The target is a bacterial DUF4440 domain-containing protein.

Target sequence: MVHLLKPLPALTALLLITAMAGGAPAQERRDIPALTVHGEPAQAGDAAGIADFIDDYRAAWGMQDTETLMALHTADTEWINAYARIFQGREPLGEFLETRLFPGFDASVSQGEADNMTVISTRHIGNDGAVVHLYTDSDRGAAANPGEPLRRVHFHLVLERAGAGWQIAHTVIMDART

Starting antibody Fv, with heavy (HC) and light (LC) chains each numbered sequentially: VH: QVQLKESGPGLVAPSQSLSITCTVSGFSKVWVIYNWVRQPPGKGLEWLGMILSSGSTDYNSALKSRLSISKDNSKSQVFLKMNSLHTDDTARYYCARTKPRALDYWGQGTTLTVSS VL: DIQMTQSPASLSASVGETVTITCRASGNVKGILAWYQQKQGKSPQLLVYYASRLADGVPSRFSGSGSGTQYSLKINSLQPEDFGSYYCQHALDAPYTFGGGTKLEIK

Predicted complex (target, then binder):
Amino acid sequence: MVHLLKPLPALTALLLITAMAGGAPAQERRDIPALTVHGEPAQAGDAAGIADFIDDYRAAWGMQDTETLMALHTADTEWINAYARIFQGREPLGEFLETRLFPGFDASVSQGEADNMTVISTRHIGNDGAVVHLYTDSDRGAAANPGEPLRRVHFHLVLERAGAGWQIAHTVIMDART
Amino acid sequence: QVQLKESGPGLVAPSQSLSITCTVSGFSKVWVIYNWVRQPPGKGLEWLGMILSSGSTDYNSALKSRLSISKDNSKSQVFLKMNSLHTDDTARYYCARTKPRALDYWGQGTTLTVSS
Amino acid sequence: DIQMTQSPASLSASVGETVTITCRASGNVKGILAWYQQKQGKSPQLLVYYASRLADGVPSRFSGSGSGTQYSLKINSLQPEDFGSYYCQHALDAPYTFGGGTKLEIK
């Protein structure tokens, strides 16, 4: 059940209207730390399966492929973005992505975000859970810090086992402020 | 092996209502958008509307007062209803599935003739 | 609503020629534009989506380009099977309007 009662208009994802004074561009990307793995995989092949899942997620994001993205989520998934907008359930999330978020910017922006998606860490939790921390950057909206040309974004994807594969139970998206 | 097949009444008198069914097979994706498109004889394509996986709908602005799109997931069927038919509603009616931002699978279409 | 103006409305060309069909949107469609081919008596088939990406199975002699409000479909080295009608469509916001079509006739 959607506890937000209704999807909100997609343009809210584009309301990063912080007018930042345009200085000379800073370095386009921060140094990204080496991958950290926490805990132990519960089964042989879990680490590779999660990596494959992230490749599928990255490709679907870059294509603005809402159908494939929704297949990667659980039916009762929860999604929260950098503005604390919350979607409960795959159906209202898909509607938001297809009708509001993705139409709000050029397809090349989503492809750039996908190309820049980098796994920072993977944490294995129990037998059937994992958290993947992704970083990306893009020219979608203003950067949070003056002098930076790109908006820097972190994702936490909480994965649960679904048969031989994985699905996203929960997504948290945050803007980097430092 | 995705297939979409439209079925409808063929011939309808003016002022009556149209009901067309799109039956979908060979398809198991969990989140799908369906569209309706029509083509009058010798003319171009006209988008009529869509239904999202959630059941939410959007319609052609000029026609939306007469259109209704619905679906029955248990039967893998999508429905188009159009009220108050005129002779210029004569067209071939297609259902189509959305690929990201495009229509990648089309049914063969079904012809509606509105004749007084 | 965004309207799509397609030109030319009809075009005659010989096998082996290169043709270009254009599509203008009344507002910025942000590259979210598709091209379809429709042979007489058949359903439309997707050729290009996202302005420049070929659908699976589409020959490489087809290419799409453009941005903002101006888009083109180019067909290199026309083949007999390429005749028919071509339509553009934006899919930025509903309604997802089509262009008026271009009828391509092979001499």
């Amino acid at each position: 059940m959607v506890h937000l009662l209704k999807p909100l208009p997609a343009l809210t994802a584009l309301l990063l209207i912080t007018a930042m004074a345009g200085g000379a561009p800073a370095q386009e990307r921060r140094d990204i730390p080496a991958l950290t793995v926490h805990g132990e995989p519960a089964q042989a092949g879990d680490a590779a399966g999660i990596a494959d899942f992230i490749d599928d997620y990255r490709a679907a994001w870059g294509m603005q492929d809402t159908e494939t993205l929704m297949a990667l989520h659980t039916a009762d998934t929860e999604w929260i973005n950098a503005y604390a907008r919350i979607f409960q359930g795959r159906e209202p999330l898909g509607e938001f992505l297809e009708t509001r978020l993705f139409p709000g910017f050029d397809a090349s922006v989503s492809q750039g975000e996908a190309d820049n998606m980098t796994v920072i860490s993977t944490r294995h939790i129990g037998n059937d859970g994992a958290v993947v921390h992704l970083y990306t950057d893009s020219d979608r909206g203003a950067a949070a810090n003056p002098g930076e040309p790109l908006r820097r974004v972190h994702f936490h994807l909480v994965l649960e086992r679904a048969g031989a594969g994985w699905q996203i139970a929960h997504t948290v998206i945050m803007d980097a402020r430092t | 092996q995705v297939q979409l097949k439209e079925s409808g009444p063929g011939l309808v008198a003016p002022s009556q209502s149209l009901s067309i069914t799109c039956t979908v097979s060979g398809f198991s994706k969990v989140w799908v958008i369906y569209n309706w498109v029509r083509q009058p004889p010798g003319k171009g394509l006209e988008w009529l509307g869509m239904i999202l996986s959630s059941g939410s709908t959007d319609y052609n602005s000029a026609l939306k007062s007469r259109l209704s799109i619905s679906k029955d997931n248990s039967k893998s069927q999508v429905f188009l209803k159009m009220n108050s038919l005129h002779t210029d509603d004569t067209a071939r009616y297609y259902c189509a599935r959305t690929k990201p931002r495009a229509l990648d699978y089309w049914g063969q279409g079904t012809t509606l003739t509105v004749s007084s | 609503d965004i309207q799509m103006t397609q030109s030319p409305a009809s075009l005659s060309a010989s096998v082996g020629e290169t043709v270009t069909i254009t599509c203008r949107a009344s507002g910025n469609v942000k590259g979210i534009l598709a091209w379809y081919q429709q042979k007489q008596g058949k359903s439309p088939q997707l050729l290009v989506y996202y302005a420049s990406r070929l659908a699976d199975g589409v020959p490489s002699r087809f290419s799409g380009s453009g941005s903002g409000t101006q888009y083109s479909l180019k067909i290199n080295s026309l083949q007999p099977e390429d005749f028919g009608s071509y339509y553009c469509q934006h899919a930025l916001d509903a309604p997802y309007t089509f262009g008026g079509g271009t009828k391509l006739e092979i001499k």

Nothing here has been measured; all structures and effects on binding are a model's predictions.

Trial 1 combines HC V30->I, W31->T and S54->R with LC I32->N. With these in place, the binder is predicted to bind about as before, and the baseline stays. HC W31 lies against target T66, E67, M70, E91, G94 and E98 and hydrogen-bonds to E91, whereas threonine reaches only G94. Gains may offset that loss: HC I30 adds target M70, HC R54 rests against target P92 and E95, and LC N32 hydrogen-bonds to the backbone of target P103.

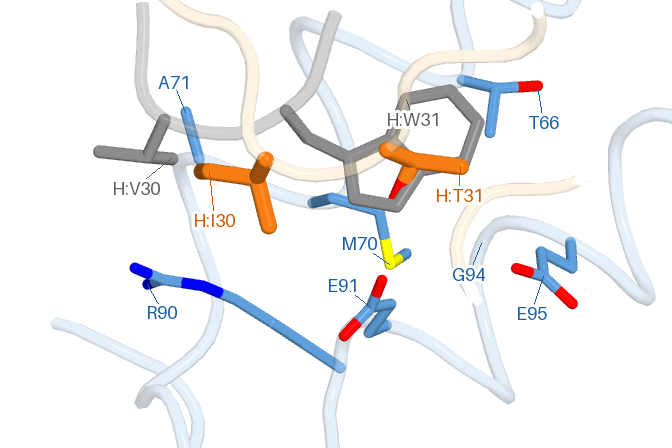
HC W31->T and V30->I near target M70, A71, E91 and G94, with old side chains gray, new ones orange and target residues blue. Only one of the repeated predictions is pictured each time, with dashes for its possible hydrogen bonds; the text counts only contacts that most of the models share.

Trial 2, HC V32->P with LC L92->E, appears strongly detrimental to predicted binding and is dropped. HC V32 only grazes target E67, and LC L92 sits against target P103. The variant cannot be placed reliably, so we can only guess that proline distorts CDR-H1 or that glutamate is unwelcome on this acidic target surface.

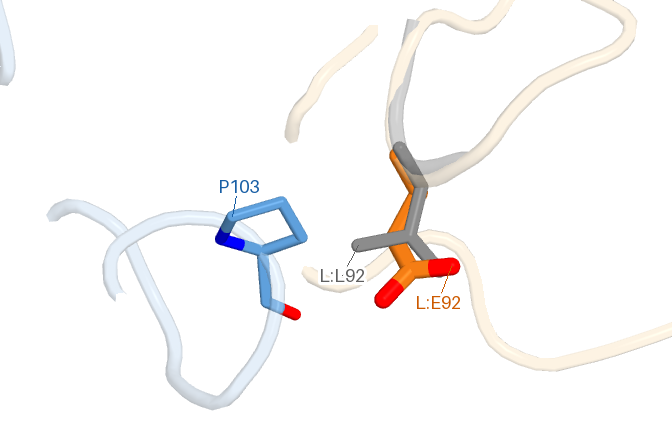
LC L92->E beside target P103, overlaid on the baseline pose.

Trial 3 makes HC K29->G, W31->Y, L52->F and T98->L. Judged against the baseline, the set confers much weaker predicted binding and is discarded. HC K29 and T98 make little contact, while W31 covers a broad patch and L52 leans on target E95. No dependable complex emerges to show which mutation matters.

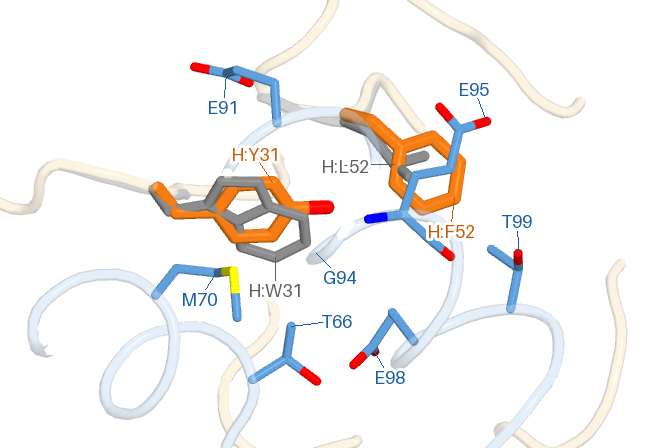
HC W31->Y and L52->F near target M70, E91, E95 and E98.

Trial 4 introduces HC W31->R and R101->V. Once they are made, the modelled binder holds the target far more loosely, so neither is kept. Besides the tryptophan ring, this removes the CDR-H3 arginine that forms a salt bridge with target E98 and touches P103. Either loss could matter, but the variant's position is too uncertain to tell.

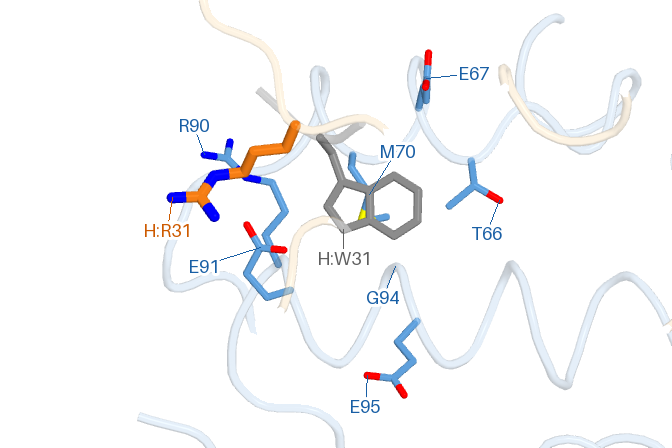
HC W31->R near target E67, M70 and E91, overlaid on the baseline pose.

Trial 5, HC S56->Y with LC R53->P, appears inconsequential for predicted binding, and the baseline stands. In CDR-H2, tyrosine trades serine's hydrogen bond to target E95 for packing against E95 and T99. In CDR-L2, proline gives up arginine's contact with target M63. The effects may be individually small, or may cancel.

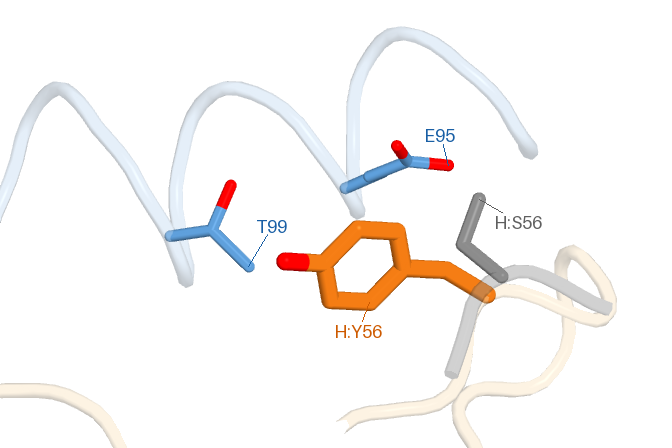
HC S56->Y beside target E95 and T99.

Trial 6 pairs HC S54->T with LC L92->N. Relative to the baseline, the pair improves predicted binding and is carried forward. HC T54 keeps a hydrogen bond to target E95 and, though the backbone bond to E91 goes, now packs against both glutamates. LC N92 meets target P103 as leucine did. Adding a methyl while retaining the hydroxyl plausibly helps, although neither mutation is tested alone.

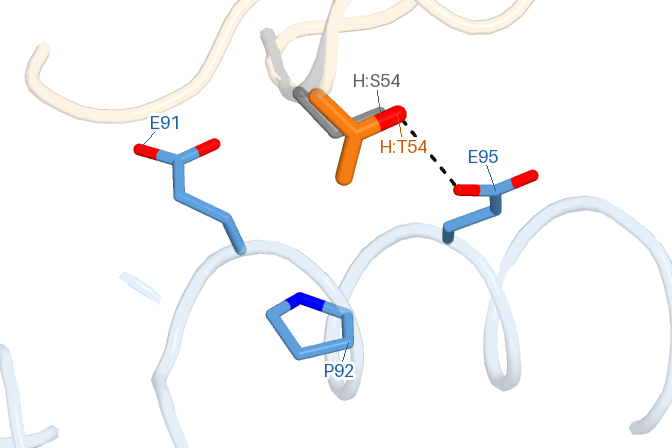
HC S54->T beside target E91, P92 and E95.

Trial 7 brings HC L52->N and S53->Y together with LC N92->W and Y96->R. So altered, the binder is expected to bind far more loosely, and the set is dropped. It docks differently: HC 52 leaves target E95, LC 92 leaves target P103, and HC 53 exchanges its hydrogen bond to target E91 for contact with A71. A new salt bridge from LC R96 to target E67 apparently cannot compensate.

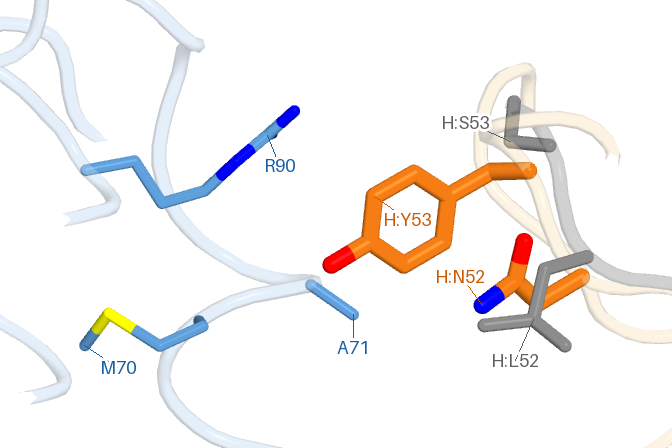
HC S53->Y and L52->N near target M70, A71 and R90, with the baseline binder overlaid on the variant's pose.

Trial 8, HC K29->F with LC Y49->F, looks highly detrimental in the prediction and is not kept. In the baseline, HC K29 forms a salt bridge with target E67, and framework residue LC Y49 lies against target M63. The mutations remove a charge and a hydroxyl, but without a trustworthy pose the cause stays open.

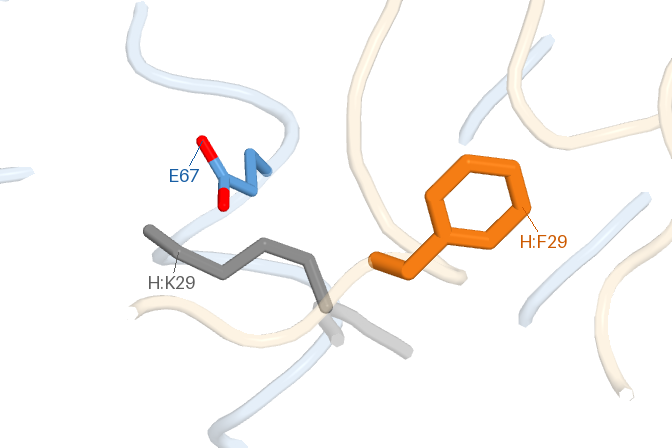
HC K29->F beside target E67.

Trial 9 makes HC T54->F and the reversion LC N92->L. Compared with the baseline, they greatly diminish computed binding and are rejected. The complex is too uncertain to read, but the starting design accommodates LC L92, so suspicion falls on HC F54, which cannot offer threonine's hydroxyl to target E95. Size alone is an unlikely explanation, since arginine is tolerated there in trial 1.

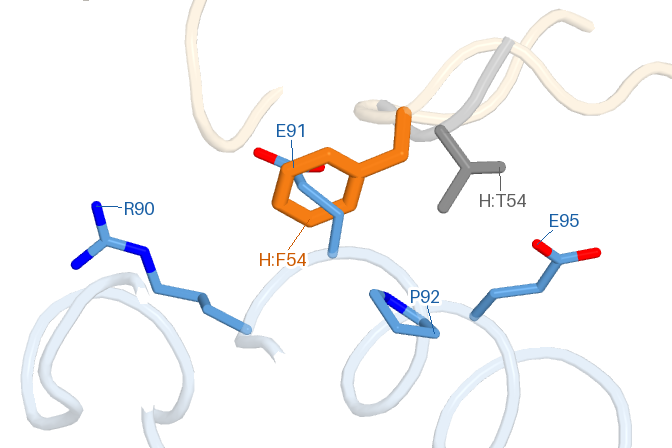
HC T54->F near target E91, P92 and E95, overlaid on the baseline pose.

Trial 10 introduces HC K29->E and L52->V. With both present, predicted binding is far looser, and the baseline stays. HC V52 still touches target E95, but HC E29 puts a negative charge beside target E67, where lysine made a salt bridge. Repulsion is the likelier cause, though HC S53 also loses its hydrogen bond to target E91.

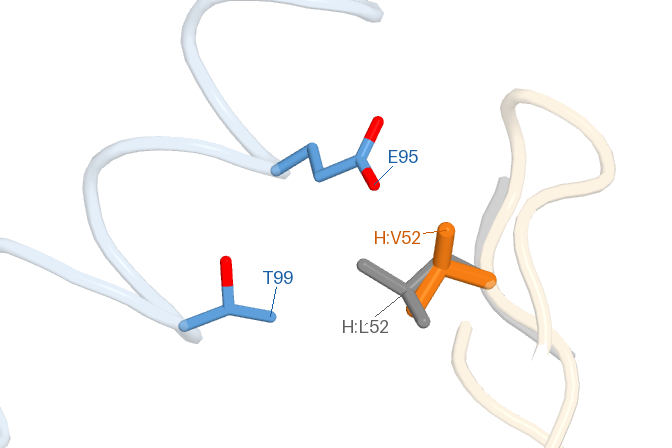
HC L52->V beside target E95 and T99.

Trial 11, HC W31->Y with LC D93->I, appears beneficial to predicted binding and becomes the baseline. HC Y31 covers much the same patch as tryptophan and hydrogen-bonds to the target backbone at G94 and E95 instead of E91. LC I93 settles against target P103, which aspartate scarcely reached. Both make chemical sense, one preserving an aromatic face and the other giving the proline ring a nonpolar partner.

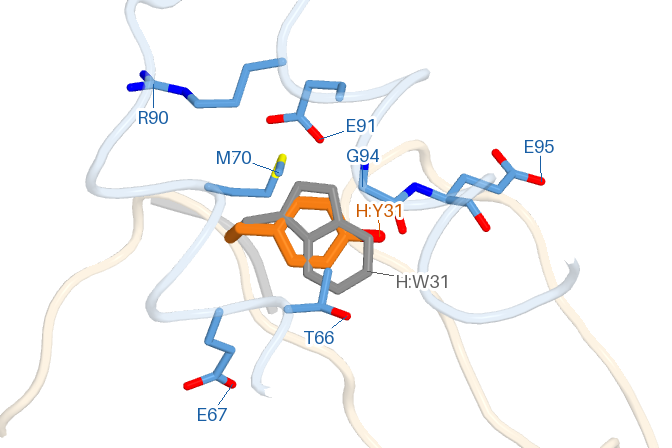
HC W31->Y among target T66, E67, M70, E91, G94 and E95.

Trial 12 pairs HC P100->I with LC K30->E. Against the baseline, this confers sharply diminished predicted binding and is discarded. HC P100 rests on target M63 and D65, while LC K30 runs along target P103 to D106 and shares a backbone hydrogen bond with A107. The variant has no reliable placement; repulsion between the new glutamate and target D106 is one possible reason.

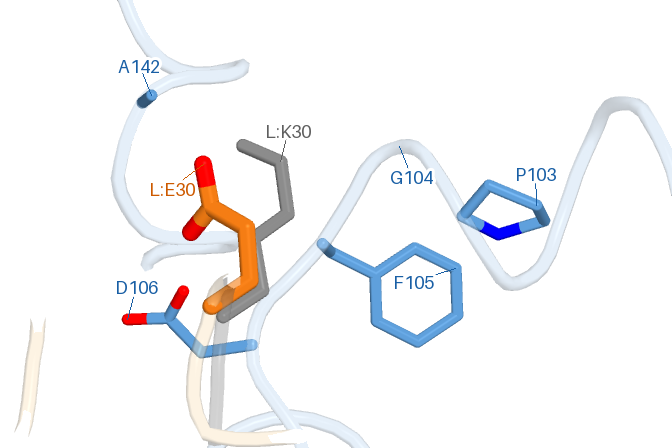
LC K30->E near target P103, G104, F105 and D106, overlaid on the baseline pose.

Trial 13 makes HC S28->T, P100->K and A102->T with LC Y49->L. Once these are in, the binder is predicted to bind more tightly, and all four carry forward. HC K100 keeps proline's contacts with target M63 and D65, while neighbouring HC K99 gains a salt bridge to target E67 and a hydrogen bond to T68. HC T28 and T102 make little or no contact, and LC L49 only brushes target M63. A more positive, less constrained CDR-H3 may suit this acidic patch, though no mutation is isolated.

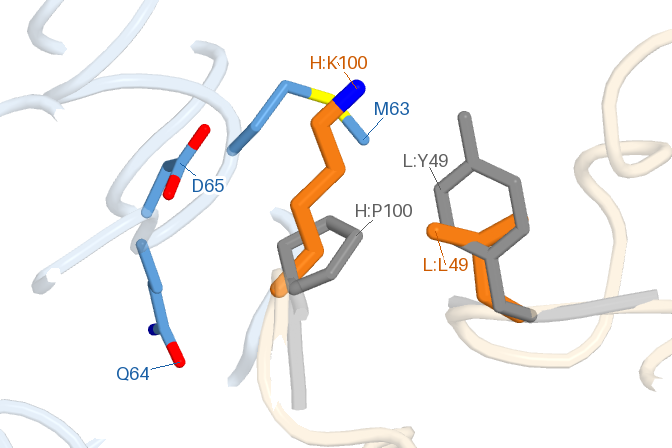
HC P100->K and LC Y49->L near target M63, Q64 and D65.

Trial 14, HC K29->G and T98->L with LC I32->V and L49->Y, appears beneficial in the model and is kept. LC Y49 regains its packing on target M63, while HC L98 and LC V32 remain marginal. HC K29 has no persistent contact in this baseline, which may be why glycine is tolerated. Elsewhere, LC R53 and N92 gain hydrogen bonds to target Q111 and the P103 backbone respectively, but HC R101 loses its salt bridge to target E98, so the contacts explain the gain only partly. Three of trial 3's mutations are now accepted, leaving HC L52->F the suspect there, albeit in a different background.

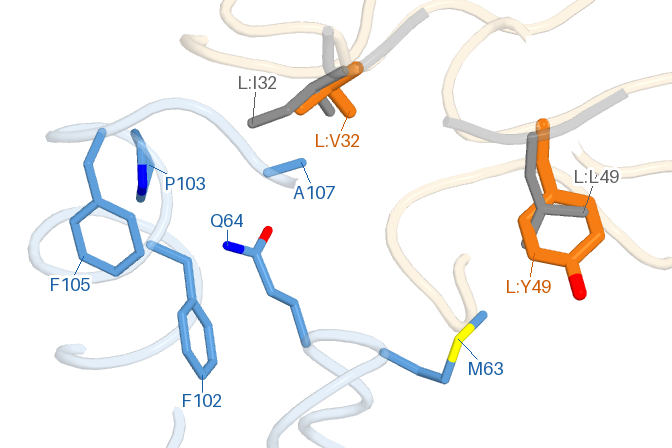
LC I32->V and L49->Y near target M63, Q64, F102 and A107.

The trial 14 design is the best overall, with far better predicted binding than the start and a confidently modelled interface: VH: QVQLKESGPGLVAPSQSLSITCTVSGFTGVYVIYNWVRQPPGKGLEWLGMILSTGSTDYNSALKSRLSISKDNSKSQVFLKMNSLHTDDTARYYCARLKKRTLDYWGQGTTLTVSS VL: DIQMTQSPASLSASVGETVTITCRASGNVKGVLAWYQQKQGKSPQLLVYYASRLADGVPSRFSGSGSGTQYSLKINSLQPEDFGSYYCQHANIAPYTFGGGTKLEIK

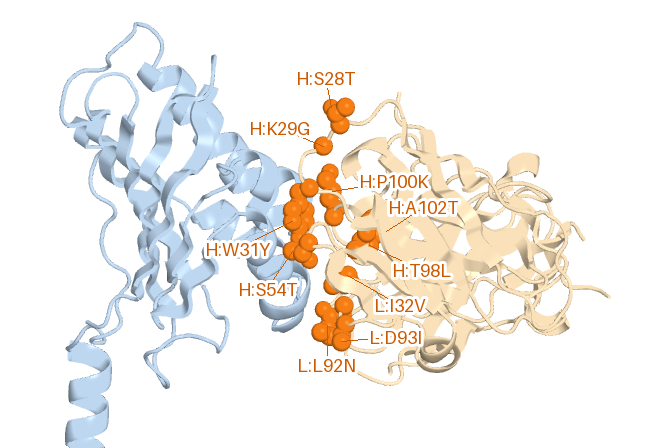
The final complex, with the target pale blue, the binder pale orange and side chains that differ from the start as orange spheres.

The predictions favor an aromatic residue at HC 31, with tyrosine spanning target T66, E67, M70, E91 and G94. Beside it, they favor small hydroxyl side chains at HC 53 and 54 for target E91 and E95, and leucine at HC 52; HC 56 seems more permissive. They also favor a basic CDR-H3, with HC R97, K99 and K100 facing target E67 and D65, and HC R101 reaching target Q64, F102 and P103. LC Y49, Y50 and R53 cover target M63, LC N92 and I93 offer target P103 a backbone hydrogen bond and nonpolar packing, and LC K30 follows the adjoining target loop.

The predictions disfavor variants with glutamate at HC 29 or LC 30, near the target's own acids, and those with aromatic rings at HC 52 to 54. Because every trial changes several residues, each of these preferences is an inference.